Side chains at the interface with integration host factor subunit alpha

A phenylalanine on one of the target's strands lies where two helices and a loop of an 85-residue minibinder converge. The target is integration host factor subunit alpha, part of a bacterial DNA-bending protein. Every structure and binding verdict here comes from computation, not experiment.

Target sequence: MTKADLVEKIFEKIGLSKKEAQDIIEILFDTMKQAFIEGESIKISGFGTFNVRKKMARRGRNPKTGEDLEISPRRVITFRASNQLKASMGKENA

Starting binder: SNKPFDLPDFLVSEVIKRLKKKDPKMLKRLSVKKLREVIEENEVALIYLLAREMAEKDGDEDAKEAVKELEKVFKKAGINYEEWQ

A model of the two together, with the target as the first chain:
Amino acid sequence: MTKADLVEKIFEKIGLSKKEAQDIIEILFDTMKQAFIEGESIKISGFGTFNVRKKMARRGRNPKTGEDLEISPRRVITFRASNQLKASMGKENA
Amino acid sequence: SNKPFDLPDFLVSEVIKRLKKKDPKMLKRLSVKKLREVIEENEVALIYLLAREMAEKDGDEDAKEAVKELEKVFKKAGINYEEWQ
């Protein structure tokens, strides 16, 4: 399944034009992307929760040389599976 | 503090808000119920495709790691994500 497949689903189910369905898909993606960039958590019922945490720049020291280190800011995106998904993963054996 | 959003409610609310401003005629024609149904049926695919887009188009290194983590979860859960490309 691709973005184009999702556009087709919107076109077929809702009856908008293909251009209008594309516009909706872009709104959905921009919305989710902005939420992740801003550090919002997103929950998918029965599946899990996505969290974004920002790690701030910090000072440290090289323990061997004593030199100061600066660790750049970055995002950490984590996923926590729901109990329902964890139970399903315990059954996975192909 | 970061409270988890219910994804379908969040997305539907934002579509309505943006269309009211950008294209109110389209909003009048939009079935919110049907839009919500499409979102609910495809929640996991939406998140995965977003992470892929951020990793591939935006060059987002954190998104690349998220894709790897998601694919591990999908494999363990028996979800066929390889169709989502």

Each variant edits the template, the best binder so far, and is compared with it.

Q: Binder loop residue L30 touches target I14. What does L30V do?

A: It scores level with the template and is not kept. Valine meets target L16 instead, apparently an even trade of nonpolar contacts.

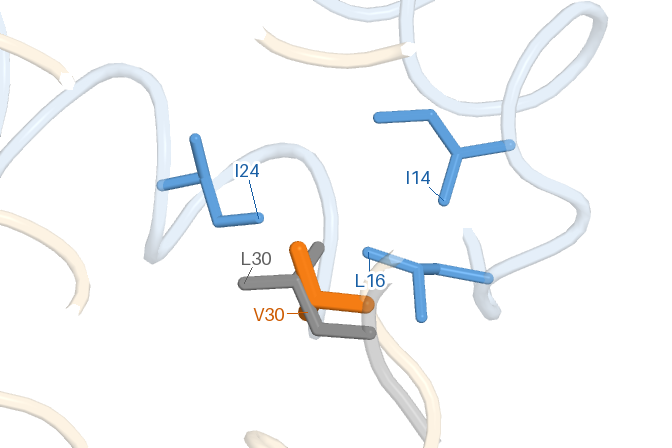
L30V, with the old side chain gray, the new one orange, and target I14, L16 and I24 blue. Here and below, any dashes link polar atoms that lie close in one sampled model; the discussion ignores those that don't recur across predictions.

Q: In helix 1, binder L7 nestles against target M32, I42 and I44 and makes a backbone hydrogen bond with K43. How does L7E fare?

A: It is predicted to destabilize the complex and is dropped. Glutamate holds no lasting target contact, probably because its charge is poorly accommodated among nonpolar side chains.

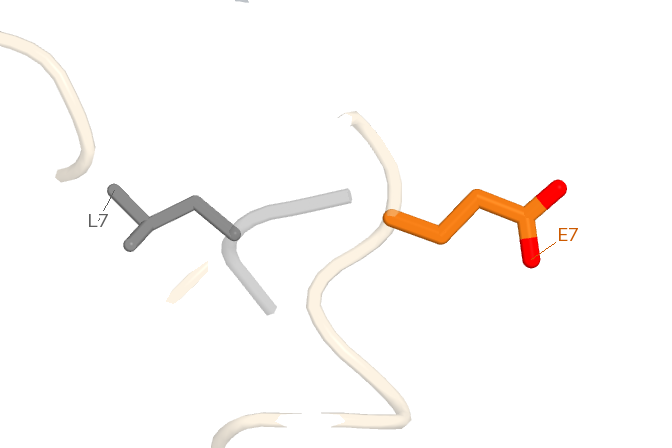
L7E, with the old binder laid onto the new pose and no target residue close enough to draw.

Q: Binder W84, in the C-terminal loop, rests on target M1. What follows from W84F?

A: Predicted binding is about the same, so the template stays. Phenylalanine only grazes M1, while binder L70 gains target F47, possibly compensating.

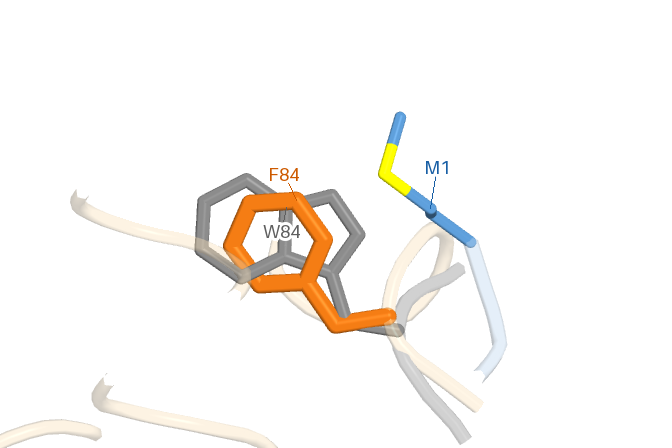
W84F beside target M1.

Q: In helix 2, binder M26 contacts target E20 and I24. Does M26V matter?

A: It scores alongside the template and is set aside. Valine keeps E20 and exchanges I24 for target L16, suggesting an adaptable patch.

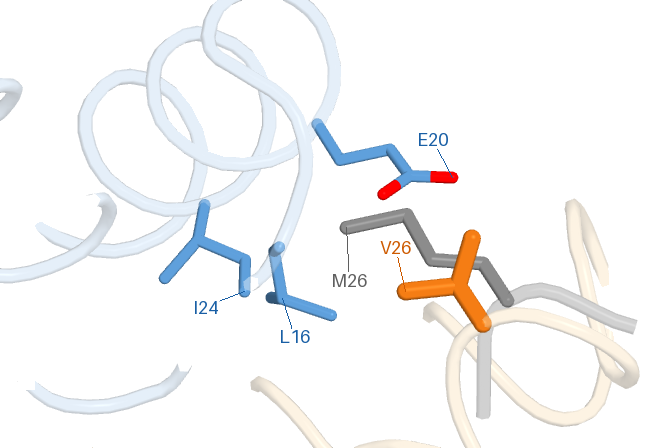
M26V with target L16, E20 and I24.

Q: Binder A77, in helix 4, only brushes target L85, S88 and M89. What about A77E?

A: It is predicted to be neutral, and alanine stays. The longer glutamate settles against L85 and M89, but binder L7 loses target I44, which may offset that.

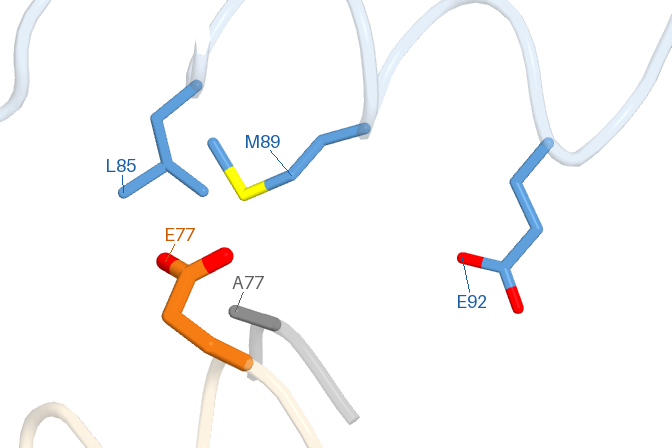
A77E with target L85, M89 and E92.

Q: Binder loop residue F5 touches target E40 and forms backbone hydrogen bonds with S41 and K43. How does F5Y compare?

A: It is predicted to stabilize the complex and becomes the template. Tyrosine keeps the same partners, and binder I47 gains target M32. The added hydroxyl may suit this polar edge, though the local contacts do not explain the gain.

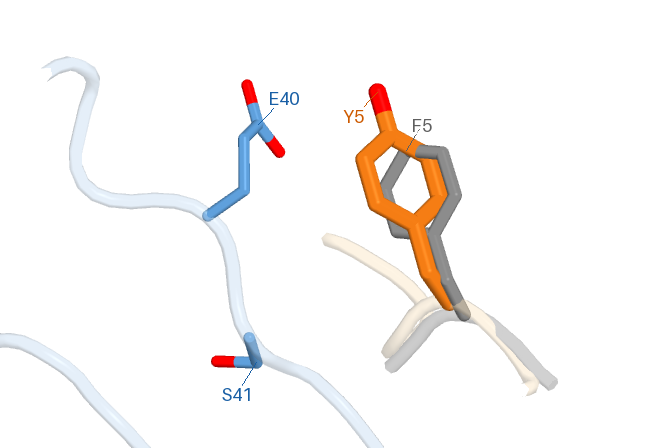
F5Y beside target E40 and S41.

Q: Binder E14, in helix 1, lies against target T31. What does reversing its charge with E14K do?

A: Little change is predicted, and glutamate remains. Lysine also touches T31, and binder P4 gains target I42. The contact probably depends on the side chain's carbon stem more than its charge.

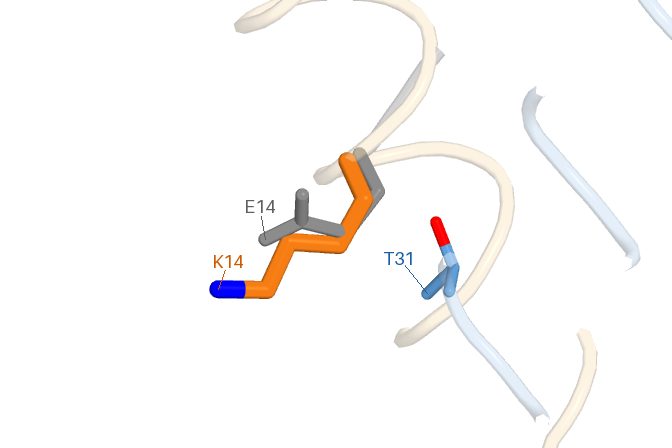
E14K beside target T31.

Q: Back at binder L30, next to target I14, what does the larger ring of L30Y bring?

A: It scores about even and is not adopted. Tyrosine spans target I14 and L16, and binder E53 gains a salt bridge to target K33. Since valine also ties, size seems unimportant here.

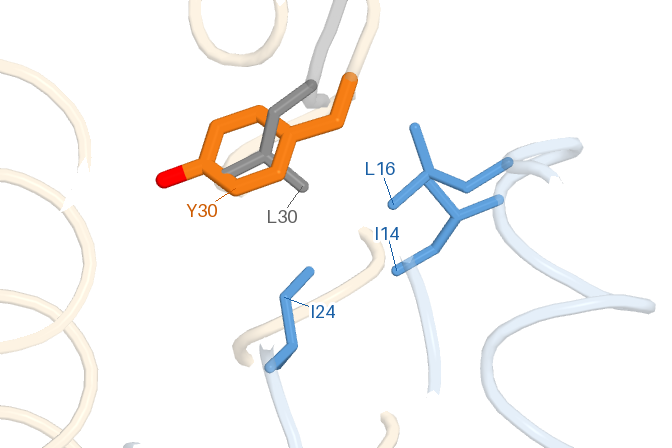
L30Y with target I14, L16 and I24.

Q: Binder K75, in helix 4, has no regular partner on the target. What happens with K75A?

A: Predicted binding hardly moves, and the template stands. Alanine has no partner either, as expected for a position outside the interface.

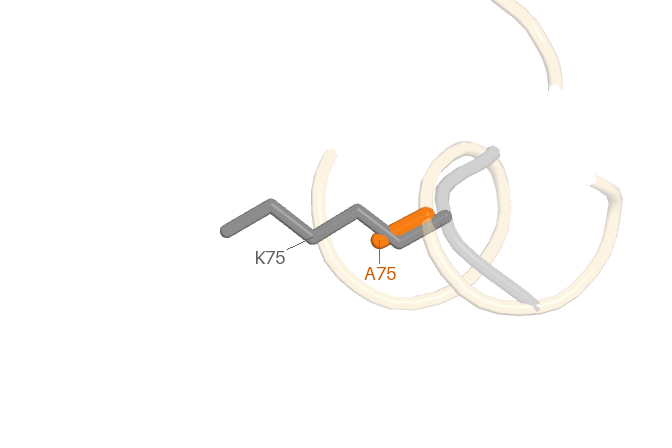
K75A, with no target residue near enough to show.

Q: In helix 2, binder R29 forms a salt bridge with target E20. How does R29Y score?

A: It roughly matches the template and is left out. Tyrosine hydrogen-bonds to E20 and leans on both it and target L16, plausibly making up for the lost ion pair.

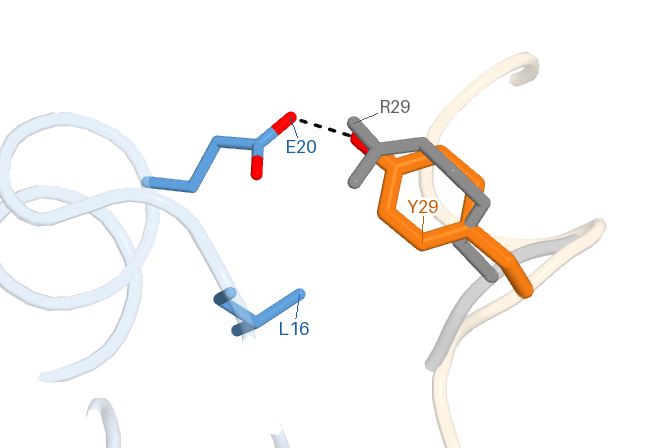
R29Y with target L16 and E20.

Q: Binder V44, in helix 3, meets the target's strand residues I44 and F47. What is the effect of V44L?

A: It is a predicted gain and is carried forward. Leucine has the same partners, and its extra carbon may fill the nonpolar space more snugly. Contacts also shift elsewhere: binder M54 and D62 gain target F36, for example, while binder I47 loses it.

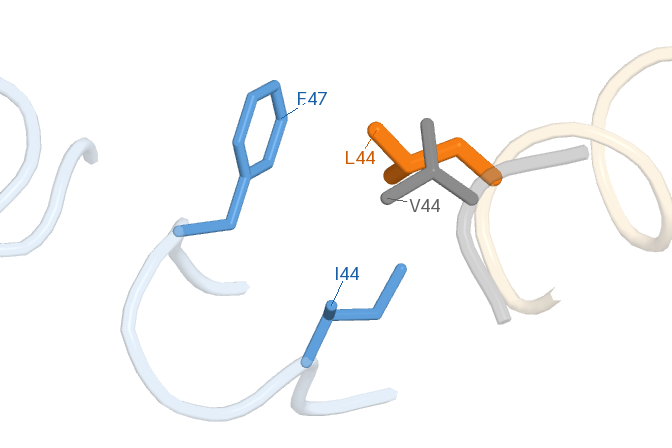
V44L against target I44 and F47.

Q: In helix 1, binder L11 sits among target L28, T31 and M32. Where does L11Y rank?

A: It scores below the template, so leucine stays. Tyrosine reaches the same residues, but binder L7 loses target M32 and binder Y5 loses target I42, despite new contacts elsewhere. The bulkier, more polar ring may disturb the neighboring fit.

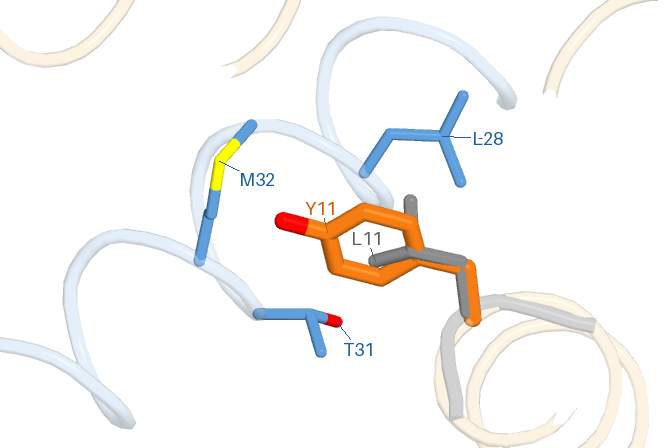
L11Y with target L28, T31 and M32.

Q: Binder L50, in helix 3, lies against target F29, M32 and K33. What does L50K do?

A: It is predicted to weaken binding greatly and is discarded. Lysine retains those neighbors, which likely means burying a positive charge against nonpolar residues and close to another lysine. The same contacts can conceal very different chemistry.

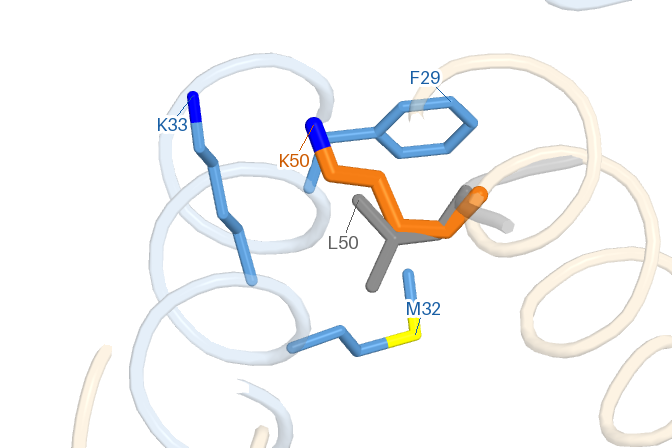
L50K with target F29, M32 and K33.

Q: Its helix 3 neighbor, binder A51, makes no consistent target contact. What comes of A51L?

A: It is expected to help and joins the template. Leucine reaches target F36 and F50, probably filling a hydrophobic gap that alanine leaves open. Binder L7 also regains target I44, and binder I47 regains F36.

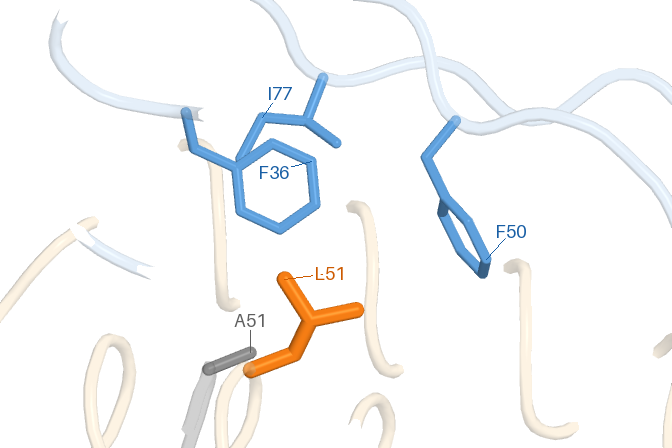
A51L with target F36, F50 and I77.

Q: In helix 4, binder K76 touches target M89. Does K76R make a difference?

A: Essentially none is predicted, so lysine remains. Arginine also rests on M89, and either long, positive side chain seems to serve.

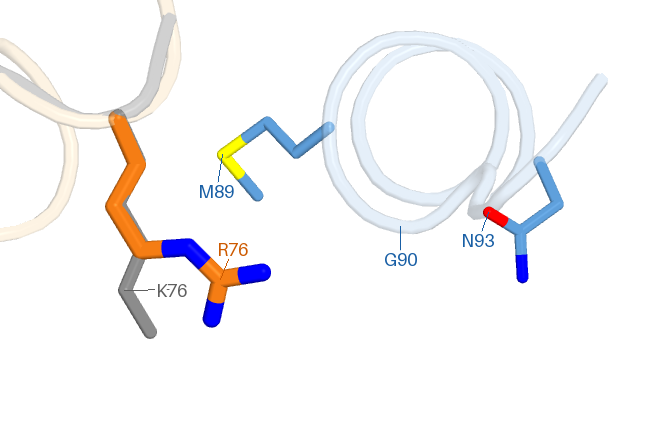
K76R with target M89, G90 and N93.

Q: Binder P4, in the N-terminal loop, contacts target S41, K43 and T49. How does P4I fare?

A: It scores on a par with the template and is not retained. Isoleucine keeps only S41, but binder K3 gains backbone hydrogen bonds to target E40 and S41, perhaps balancing the loss.

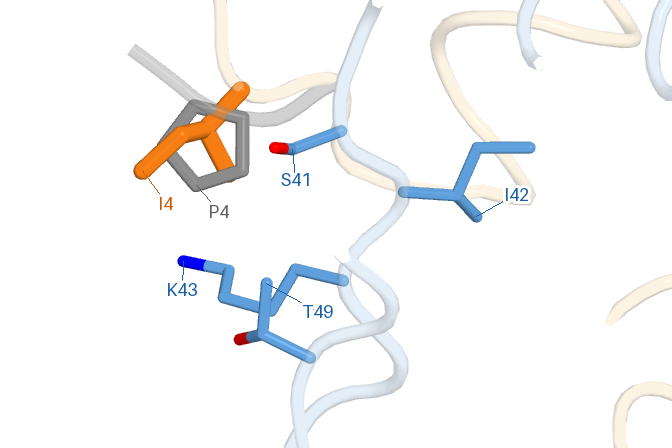
P4I with target S41, I42, K43 and T49.

Q: The binder's C-terminal Q85 shares a backbone hydrogen bond with target M1. What does Q85H change?

A: The prediction is nearly unchanged, and glutamine stays. Histidine preserves that bond, which needs no particular side chain, and adds a contact with target T2 that apparently counts for little.

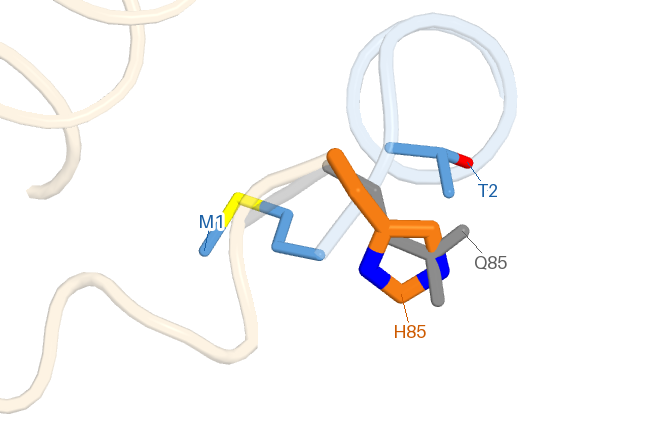
Q85H beside target M1 and T2.

The best design carries F5Y+V44L+A51L. It scores far above the start, and its interface is predicted with confidence.

Final binder: SNKPYDLPDFLVSEVIKRLKKKDPKMLKRLSVKKLREVIEENELALIYLLLREMAEKDGDEDAKEAVKELEKVFKKAGINYEEWQ

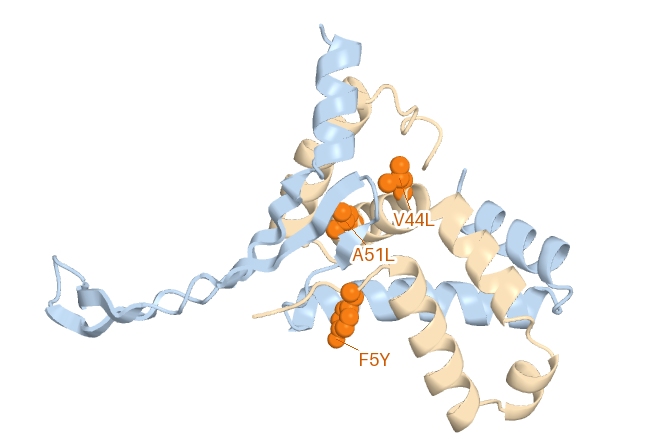
The whole final complex, with the target pale blue, the binder pale orange and the side chains that differ from the start as orange spheres.

The predictions favor a binder that covers the target's nonpolar surface with well-fitted hydrophobic side chains. In helix 3, that means leucine at 44 against target I44 and F47, at 50 against target F29 and M32, and at 51 against target F36 and F50. In helix 1, it means leucines at 7 and 11 around target M32. Tyrosine is preferred to phenylalanine at binder position 5, whose backbone pairs with target S41 and K43.

Binder positions 4, 14, 26, 29, 30, 75 to 77, 84 and 85 tolerate the edits tried, with no clear predicted benefit. What the predictions disfavor is charge in the hydrophobic core, as with glutamate at 7 and especially lysine at 50, and a bulky polar ring at 11.